Changing an antibody Fv against a Trichinella Pol polyprotein

The most distinctive residue of this site was a lysine on a target loop, next to a helical surface bearing leucines and other nonpolar side chains. In the starting model, two acidic antibody residues formed salt bridges with it while an arginine sat close by, despite the like charge. The target was the retrovirus-related Pol polyprotein from transposon TNT 1-94 of Trichinella, possibly just one domain of it. All structures and binding outcomes here were computed, and none was measured in an experiment.

Target sequence: MDFKLQVDKLESASNWSRWKRQIQLVLRHHAVLEVATGKKVAPMAPPAGSNAENLKKHEEALKAFEKEDTLAQLILVSSMNDANVELTATSKSSAEIWQKLTAMSY

Starting Fv: VH: QVQLVQSGAEVKKPGASVKVSCKAFGYTIQDFNIHWVRQAPGQGLEWVGWIDAENGDDRYAQKFQGRVTMTRDTSISTAYMELSRLRSDDTAVYYCARSYGRIFPIFSSWGQGTMVTVSS VL: DIQMTQSPSSVSASVGDRVTIACQASQYIYFGLNWYQQRPGKAPQLLIYAGTILASGVPSRFSGSGSGTDFTLTINSLQPEDFATYYCQQGLGGPGTFGGGTKLEIK

The two are predicted to dock like this:
Amino acid sequence: MDFKLQVDKLESASNWSRWKRQIQLVLRHHAVLEVATGKKVAPMAPPAGSNAENLKKHEEALKAFEKEDTLAQLILVSSMNDANVELTATSKSSAEIWQKLTAMSY
Amino acid sequence: QVQLVQSGAEVKKPGASVKVSCKAFGYTIQDFNIHWVRQAPGQGLEWVGWIDAENGDDRYAQKFQGRVTMTRDTSISTAYMELSRLRSDDTAVYYCARSYGRIFPIFSSWGQGTMVTVSS
Amino acid sequence: DIQMTQSPSSVSASVGDRVTIACQASQYIYFGLNWYQQRPGKAPQLLIYAGTILASGVPSRFSGSGSGTDFTLTINSLQPEDFATYYCQQGLGGPGTFGGGTKLEIK
Repeated sequence: MDFKLQVDKLESASNWSRWKRQIQLVLRHHAVLEVATGKKVAPMAPPAGSNAENLKKHEEALKAFEKEDTLAQLILVSSMNDANVELTATSKSSAEIWQKLTAMSY
Repeated sequence: QVQLVQSGAEVKKPGASVKVSCKAFGYTIQDFNIHWVRQAPGQGLEWVGWIDAENGDDRYAQKFQGRVTMTRDTSISTAYMELSRLRSDDTAVYYCARSYGRIFPIFSSWGQGTMVTVSS
Repeated sequence: DIQMTQSPSSVSASVGDRVTIACQASQYIYFGLNWYQQRPGKAPQLLIYAGTILASGVPSRFSGSGSGTDFTLTINSLQPEDFATYYCQQGLGGPGTFGGGTKLEIK
């Protein structure tokens, strides 16, 4: 069975508030709202001289964060029209996409 | 119009290095990541790595770690992939591709490919 | 690491046929799957991203479906230019991983 994202696409300021409410519910449902809004950030690099076990734990935590951020990006990009996708296409994270959309909201 | 133009075919001996270039047209290369994907003759696609053309951050597939270096020169809108200690099983067409979505790689534009042949 | 399994590895079909190509992920990837077409001697080209979204300029006879672990590319009313190799790719579980490819040949 296909799952499609059931949120009206962001067009402009005219539907920003409705879109934001809907997309925040979707992001929360997938447990990536805090990543998307920047409240959860990438894990800090371990101190210099950390042992191999701690370096591996950091690598695993970073991969988990990146997977969450990629999912948040996927949700956001899939919920926008082509113009907004192009305006946010230089973003390096879901939080950056969110910041750009928020700054353009009126 | 986005276009990626790669350097020409290379023939190398085992143990040598190769450096493939990828020149970008129609956009500012600092704004997107460049990925490298290779395809051995008659085989599928294999991801090699990416570089953030803005700051030079890179990430490589584990298989290539220690043998590959990705760089860029933003003044001429060009990304590079250098593969060292070449083996015969490195014979492949090497593609550069621009991602769309920095962490979720969507390869929206591809270079024409560079054939690298490694033979005695 | 997430493994991508494509099936079939090859298929023979005629112009006008409807063809489906399957791709299965070893882990749940939501709708984080892309499809590429590679014509002989050419670079791959993006067809579909995020499971279902047609890339710019791609004909509507192409469609993507599925989510989670099971994905399908469908080509309705095959045209002569559609005889190519098709790859799925995911990027959700780290750097992109490609399926093994499906070669679509003229019957």

Numbering runs sequentially along each chain and does not follow an antibody scheme. Binder residues are marked VH or VL, and residues without a chain label belong to the target.

The first variant was VH Ile103Asn/VL Gly91Ala. The isoleucine, in CDR-H3, only brushed Glu66, Asp69, Thr70, Gln73 and Lys92, and the glycine, in CDR-L3, just reached Thr70. For this pair, predicted binding to the target was higher than at the start, and both changes were kept. The asparagine had no consistent target contact and the alanine still only grazed Thr70, so the contacts did not explain the gain. A polar residue may have suited those polar surroundings better than isoleucine, but neither change was tested alone.

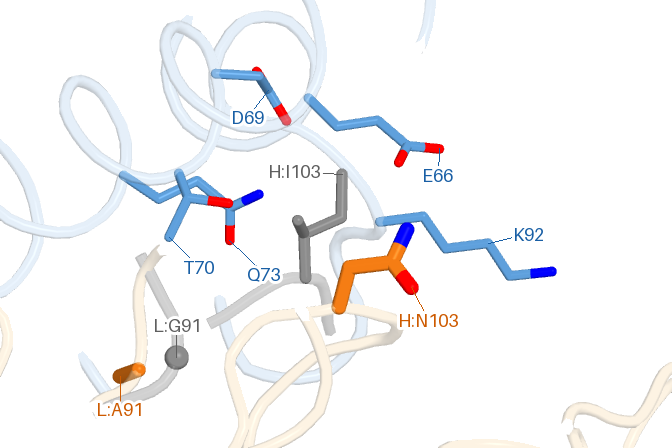
VH Ile103Asn/VL Gly91Ala, with old side chains in gray, new ones in orange, and target Glu66, Asp69, Thr70, Gln73 and Lys92 in blue. Only one of the repeated predictions is pictured each time, with dashes for its possible hydrogen bonds; a bond that most other predictions lack is treated as absent in the text.

Next came VL Phe31Leu/Tyr49Ala. The CDR-L1 phenylalanine lay against Phe3, Leu74 and Ile75, while the framework tyrosine made marginal contact with Val77. Predicted affinity fell sharply relative to the best design so far, and the pair was dropped. The variant could not be placed on the target with confidence, leaving no new contacts to interpret. Removing two aromatic rings may have cost nonpolar contact or support for the neighboring loops, though the blame could not be divided.

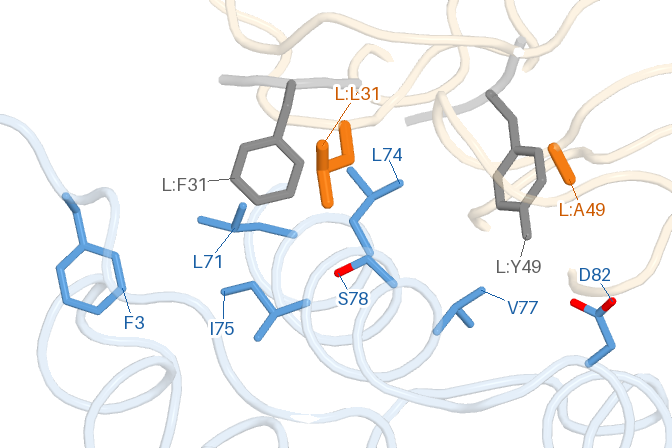
VL Phe31Leu/Tyr49Ala, shown with target residues including Phe3, Leu74, Ile75 and Val77.

VH Arg102Ser changed the CDR-H3 arginine that rested against Lys92, positive charge beside positive charge. This variant showed reduced predicted binding, so the arginine stayed. No reliable bound arrangement emerged for the serine version. My inference is that the long arginine side chain contributed more through packing or loop shape than it cost in repulsion.

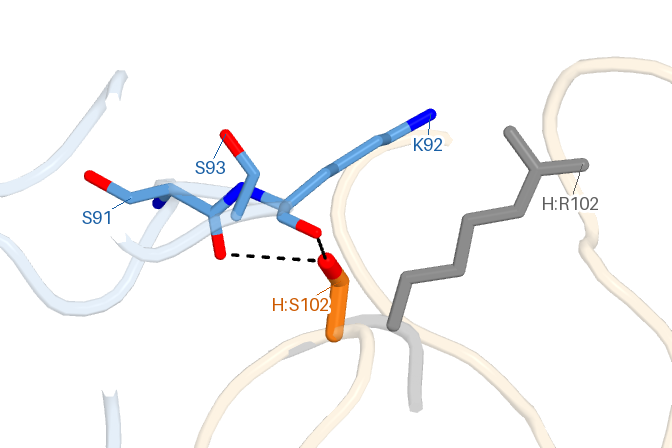
VH Arg102Ser beside target Ser91, Lys92 and Ser93.

VH Phe104Leu replaced a CDR-H3 ring that sat on Thr70 and Leu74. For this change, predicted binding was higher, and it was carried forward. The leucine settled against Gln73 and Leu74. Nearby, VH Arg102 gained contact with Thr90 and Ser91 and VH Asn103 formed a hydrogen bond to Gln73, while VH Tyr100 lost contact with Ala89. The smaller side chain probably preserved the nonpolar contact while letting the loop fit the helix better.

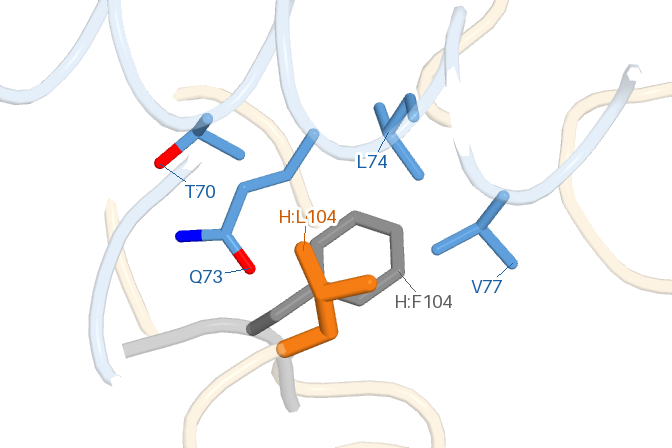
VH Phe104Leu with target Thr70, Gln73, Leu74 and Val77.

VL Thr52Asp put an acid in CDR-L2, where the threonine touched Lys4. Computed affinity roughly matched the best design so far, and the change was not adopted. The aspartate formed no lasting contact with the target. An opposite charge near a lysine does not guarantee a salt bridge, especially if both groups can remain in water.

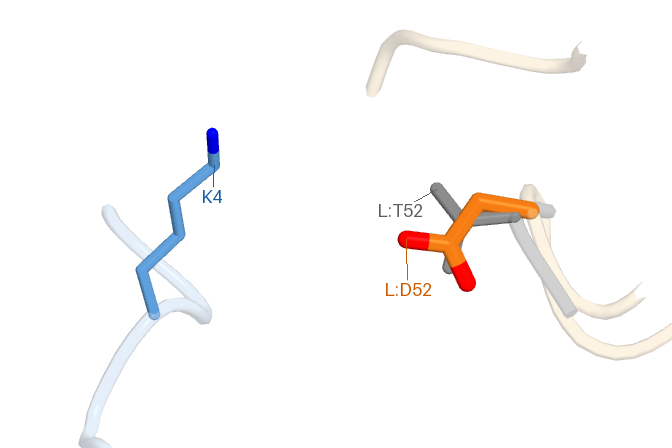
VL Thr52Asp and target Lys4.

VH Asp31Gly/Glu54Lys altered the CDR-H1 aspartate that leaned on Thr90 and the CDR-H2 glutamate that formed a salt bridge with Lys92. The variant showed essentially unchanged predicted binding and was set aside. The glycine only skimmed Ala89 and Thr90, and the new lysine found no stable partner. Meanwhile, VH Arg102 gained a hydrogen bond to the Thr90 backbone, and VH Asn103 traded its bond to Gln73 for contact with Lys92. Either the salt bridge was worth little, or these adjustments made up for it.

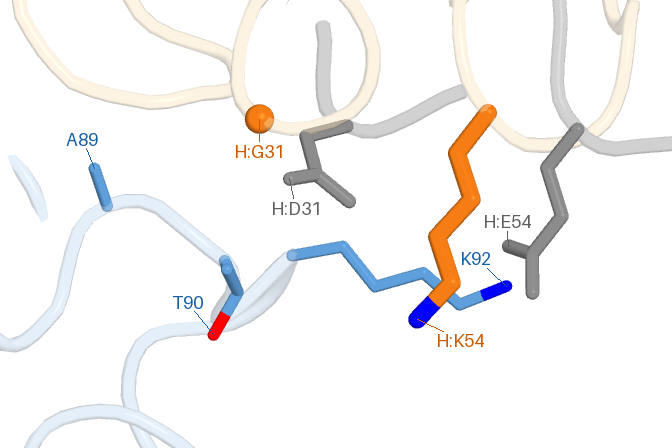
VH Asp31Gly/Glu54Lys with target Ala89, Thr90 and Lys92.

VH Asp31His/Glu54Asp changed the same two residues, again starting from their contacts with Thr90 and Lys92. For this pair, predicted binding held steady, and the original residues remained. Histidine kept the Thr90 contact, the shorter aspartate hardly reached Lys92, and VH Arg102 lost its contact with Thr90. This was a second suggestion that the salt bridge from VH Glu54 was dispensable.

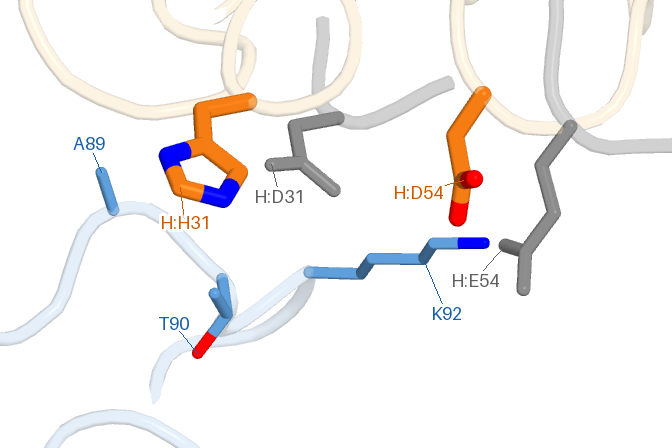
VH Asp31His/Glu54Asp with target Ala89, Thr90 and Lys92.

VH Gly101Leu added a side chain in CDR-H3, where glycine had only grazed Ala89. Predicted affinity increased relative to the best design so far, and the leucine was kept. It lay against both Val77 and Ala89. VH Phe32 also picked up Thr90 and VH Leu104 picked up Thr70, although VH Tyr100 gave up a contact with Val77. The likely reason for the gain was that leucine covered a nonpolar patch that glycine had left largely open.

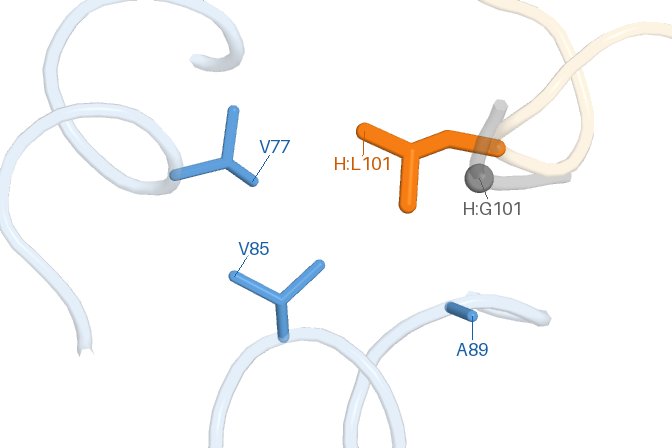
VH Gly101Leu among target Val77, Val85 and Ala89.

VL Thr52Ser trimmed a methyl group from the CDR-L2 threonine, which in the current model was hydrogen bonded to Lys4. The variant showed about the same predicted binding, and threonine was retained. Serine made no persistent contact despite keeping a hydroxyl. Together with the aspartate result, this suggested that the contact with Lys4 from this position contributed little.

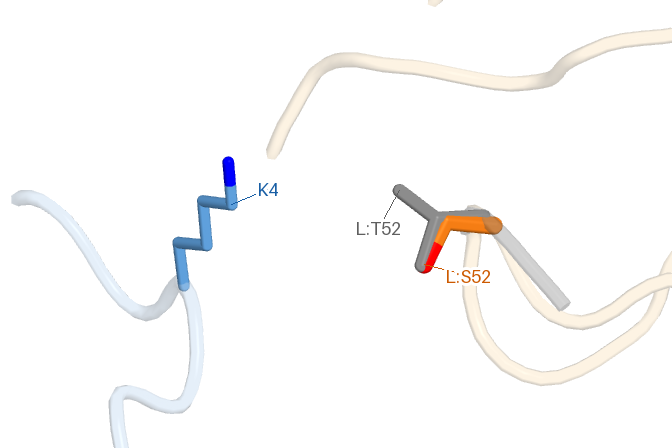
VL Thr52Ser and target Lys4.

VH Leu101Gly/Asn103Trp changed two CDR-H3 positions. The leucine covered Val77 and Ala89, while the asparagine touched Lys92 and made hydrogen bonds to its backbone and to Gln73. For this pair, predicted binding was lower, and neither change was kept. Glycine again scarcely reached Ala89, tryptophan lay on Lys92 without the hydrogen bonds, and VH Arg102 lost contact with Ser91. Undoing the helpful leucine could have been enough to cause the drop, so the effect of tryptophan itself remained uncertain.

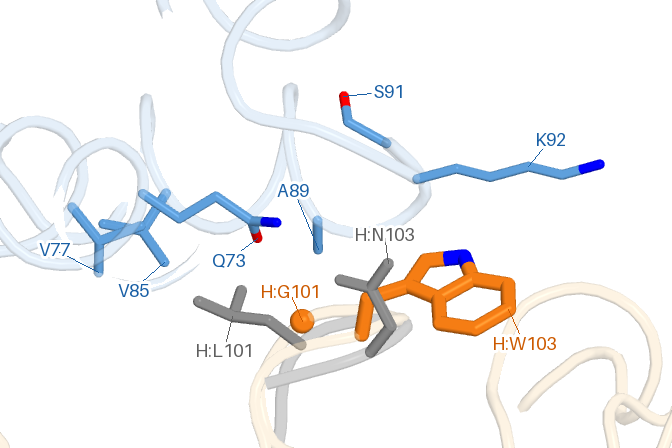
VH Leu101Gly/Asn103Trp, shown with target residues including Gln73, Val77, Ala89 and Lys92.

VL Phe31Ile/Gly93Asp followed. The CDR-L1 phenylalanine now contacted Lys4, Leu74 and Ile75, and the CDR-L3 glycine had no regular target contact. Predicted affinity rose relative to the best design so far, and both changes went forward. Isoleucine kept only the Leu74 contact, while aspartate reached Lys67. An acid near that lysine may have helped electrostatically, though this model showed no salt bridge and neither change was isolated. The result did indicate that VL position 31 needed no aromatic ring in this setting, so the earlier VL Phe31Leu/Tyr49Ala loss could not simply be pinned on that ring.

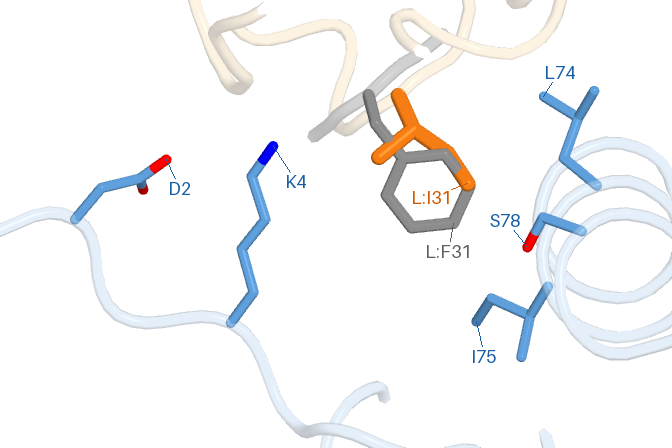
VL Phe31Ile with target Asp2, Lys4, Leu74, Ile75 and Ser78.

VL Tyr30Asp replaced a CDR-L1 tyrosine that rested on the target's His30 and Leu71. The variant showed little change in predicted binding and was not taken up. Aspartate still touched Leu71 and made a hydrogen bond to His30, so a polar interaction may have compensated for the lost ring.

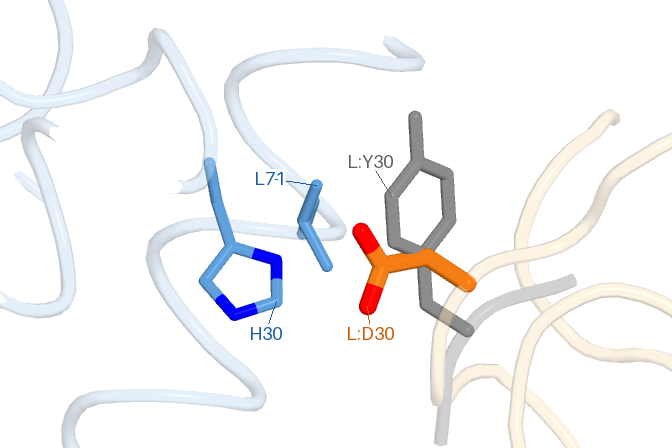
VL Tyr30Asp beside target His30 and Leu71.

VH Tyr100Leu/VL Gly32Ala involved a CDR-H3 tyrosine lying against Val85 and a CDR-L1 glycine at the fringe of Leu74. For this pair, predicted binding stayed level, and the best design so far stood. The leucine made only glancing contact with Ala89, as did the alanine with Leu74. VL Asp93 gained a salt bridge with Lys67, while VL Leu92 lost its contacts with Thr70 and Leu71. The gains and losses may have offset each other.

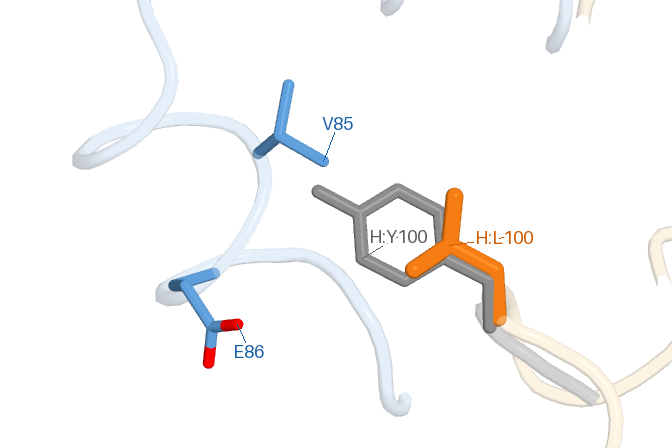
VH Tyr100Leu with target Val85 and Glu86.

VL Ile53Thr changed a CDR-L2 isoleucine that sat against Ser78. Modelled affinity was comparable to the best design so far, so isoleucine stayed. Threonine only brushed Lys9 and Ser78, and the salt bridge between VL Asp93 and Lys67 appeared again. The isoleucine contact was probably minor, or else the bridge balanced its loss.

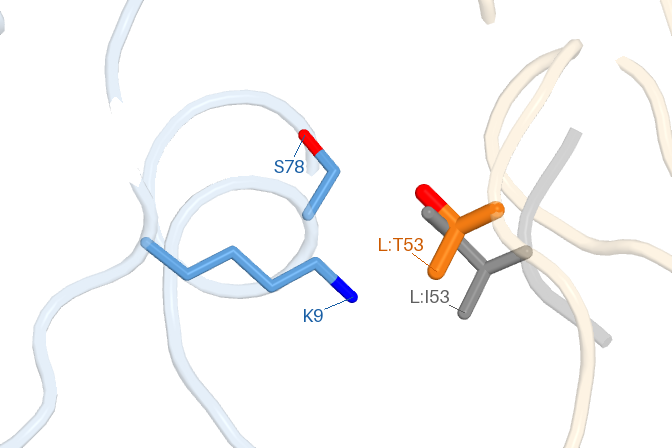
VL Ile53Thr with target Lys9 and Ser78.

VH Tyr100Leu was then tried alone, again removing the ring that contacted Val85. This variant showed essentially unchanged predicted binding and was not kept. Leucine once more just grazed Ala89. This suggested that the ring's contact with Val85 was not essential, and that VL Gly32Ala had not been masking a large effect in the paired variant.

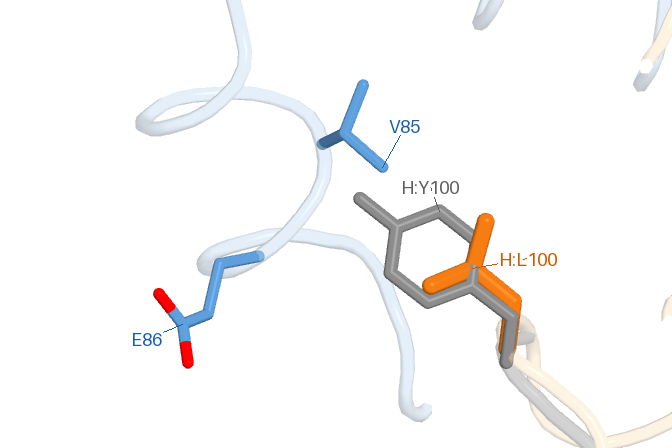
The single change VH Tyr100Leu near target Val85 and Glu86.

The best design overall carried VH Gly101Leu/Ile103Asn/Phe104Leu and VL Phe31Ile/Gly91Ala/Gly93Asp. Its predicted binding was far better than that of the starting Fv, and its interface was modelled with confidence.

Final Fv: VH: QVQLVQSGAEVKKPGASVKVSCKAFGYTIQDFNIHWVRQAPGQGLEWVGWIDAENGDDRYAQKFQGRVTMTRDTSISTAYMELSRLRSDDTAVYYCARSYLRNLPIFSSWGQGTMVTVSS VL: DIQMTQSPSSVSASVGDRVTIACQASQYIYIGLNWYQQRPGKAPQLLIYAGTILASGVPSRFSGSGSGTDFTLTINSLQPEDFATYYCQQALDGPGTFGGGTKLEIK

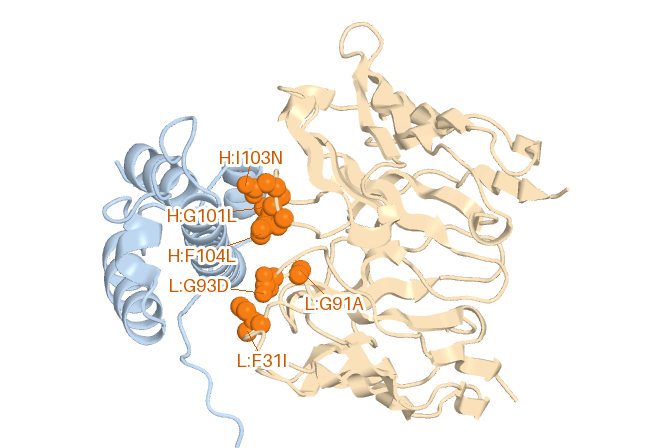
The whole final complex, with the target in pale blue, the binder in pale orange, and side chains that differ from the start as orange spheres.

Taken together, the predictions favored an interface built around CDR-H3. The clearest preferences, each shown by a single change, were leucine over glycine at VH 101, against Val77 and Ala89, and leucine over phenylalanine at VH 104, against Thr70, Gln73 and Leu74. Between them, VH Arg102 was preferred to serine. In the final model it ran along Thr90, Ser91 and Lys92, with a hydrogen bond from its backbone to that of Ala89. VH Asn103 supplied a small polar side chain that bonded to the Lys92 backbone, although the evidence for it came only from paired changes.

On the VL side, the favored design had a nonpolar residue at position 31 against Leu74 and an acid at position 93 near Lys67, introduced together. VL Leu92, VH Phe32 and the salt bridge from VH Arg59 to Glu66 also formed part of the interface but were never varied. VH 31, 54 and 100 and VL 30, 32, 52 and 53 tolerated the replacements tried without a predicted gain. The predictions argued against shrinking VH Arg102 to serine to relieve its apparent charge clash, combining glycine at VH 101 with tryptophan at VH 103, and making VL Phe31Leu and VL Tyr49Ala together.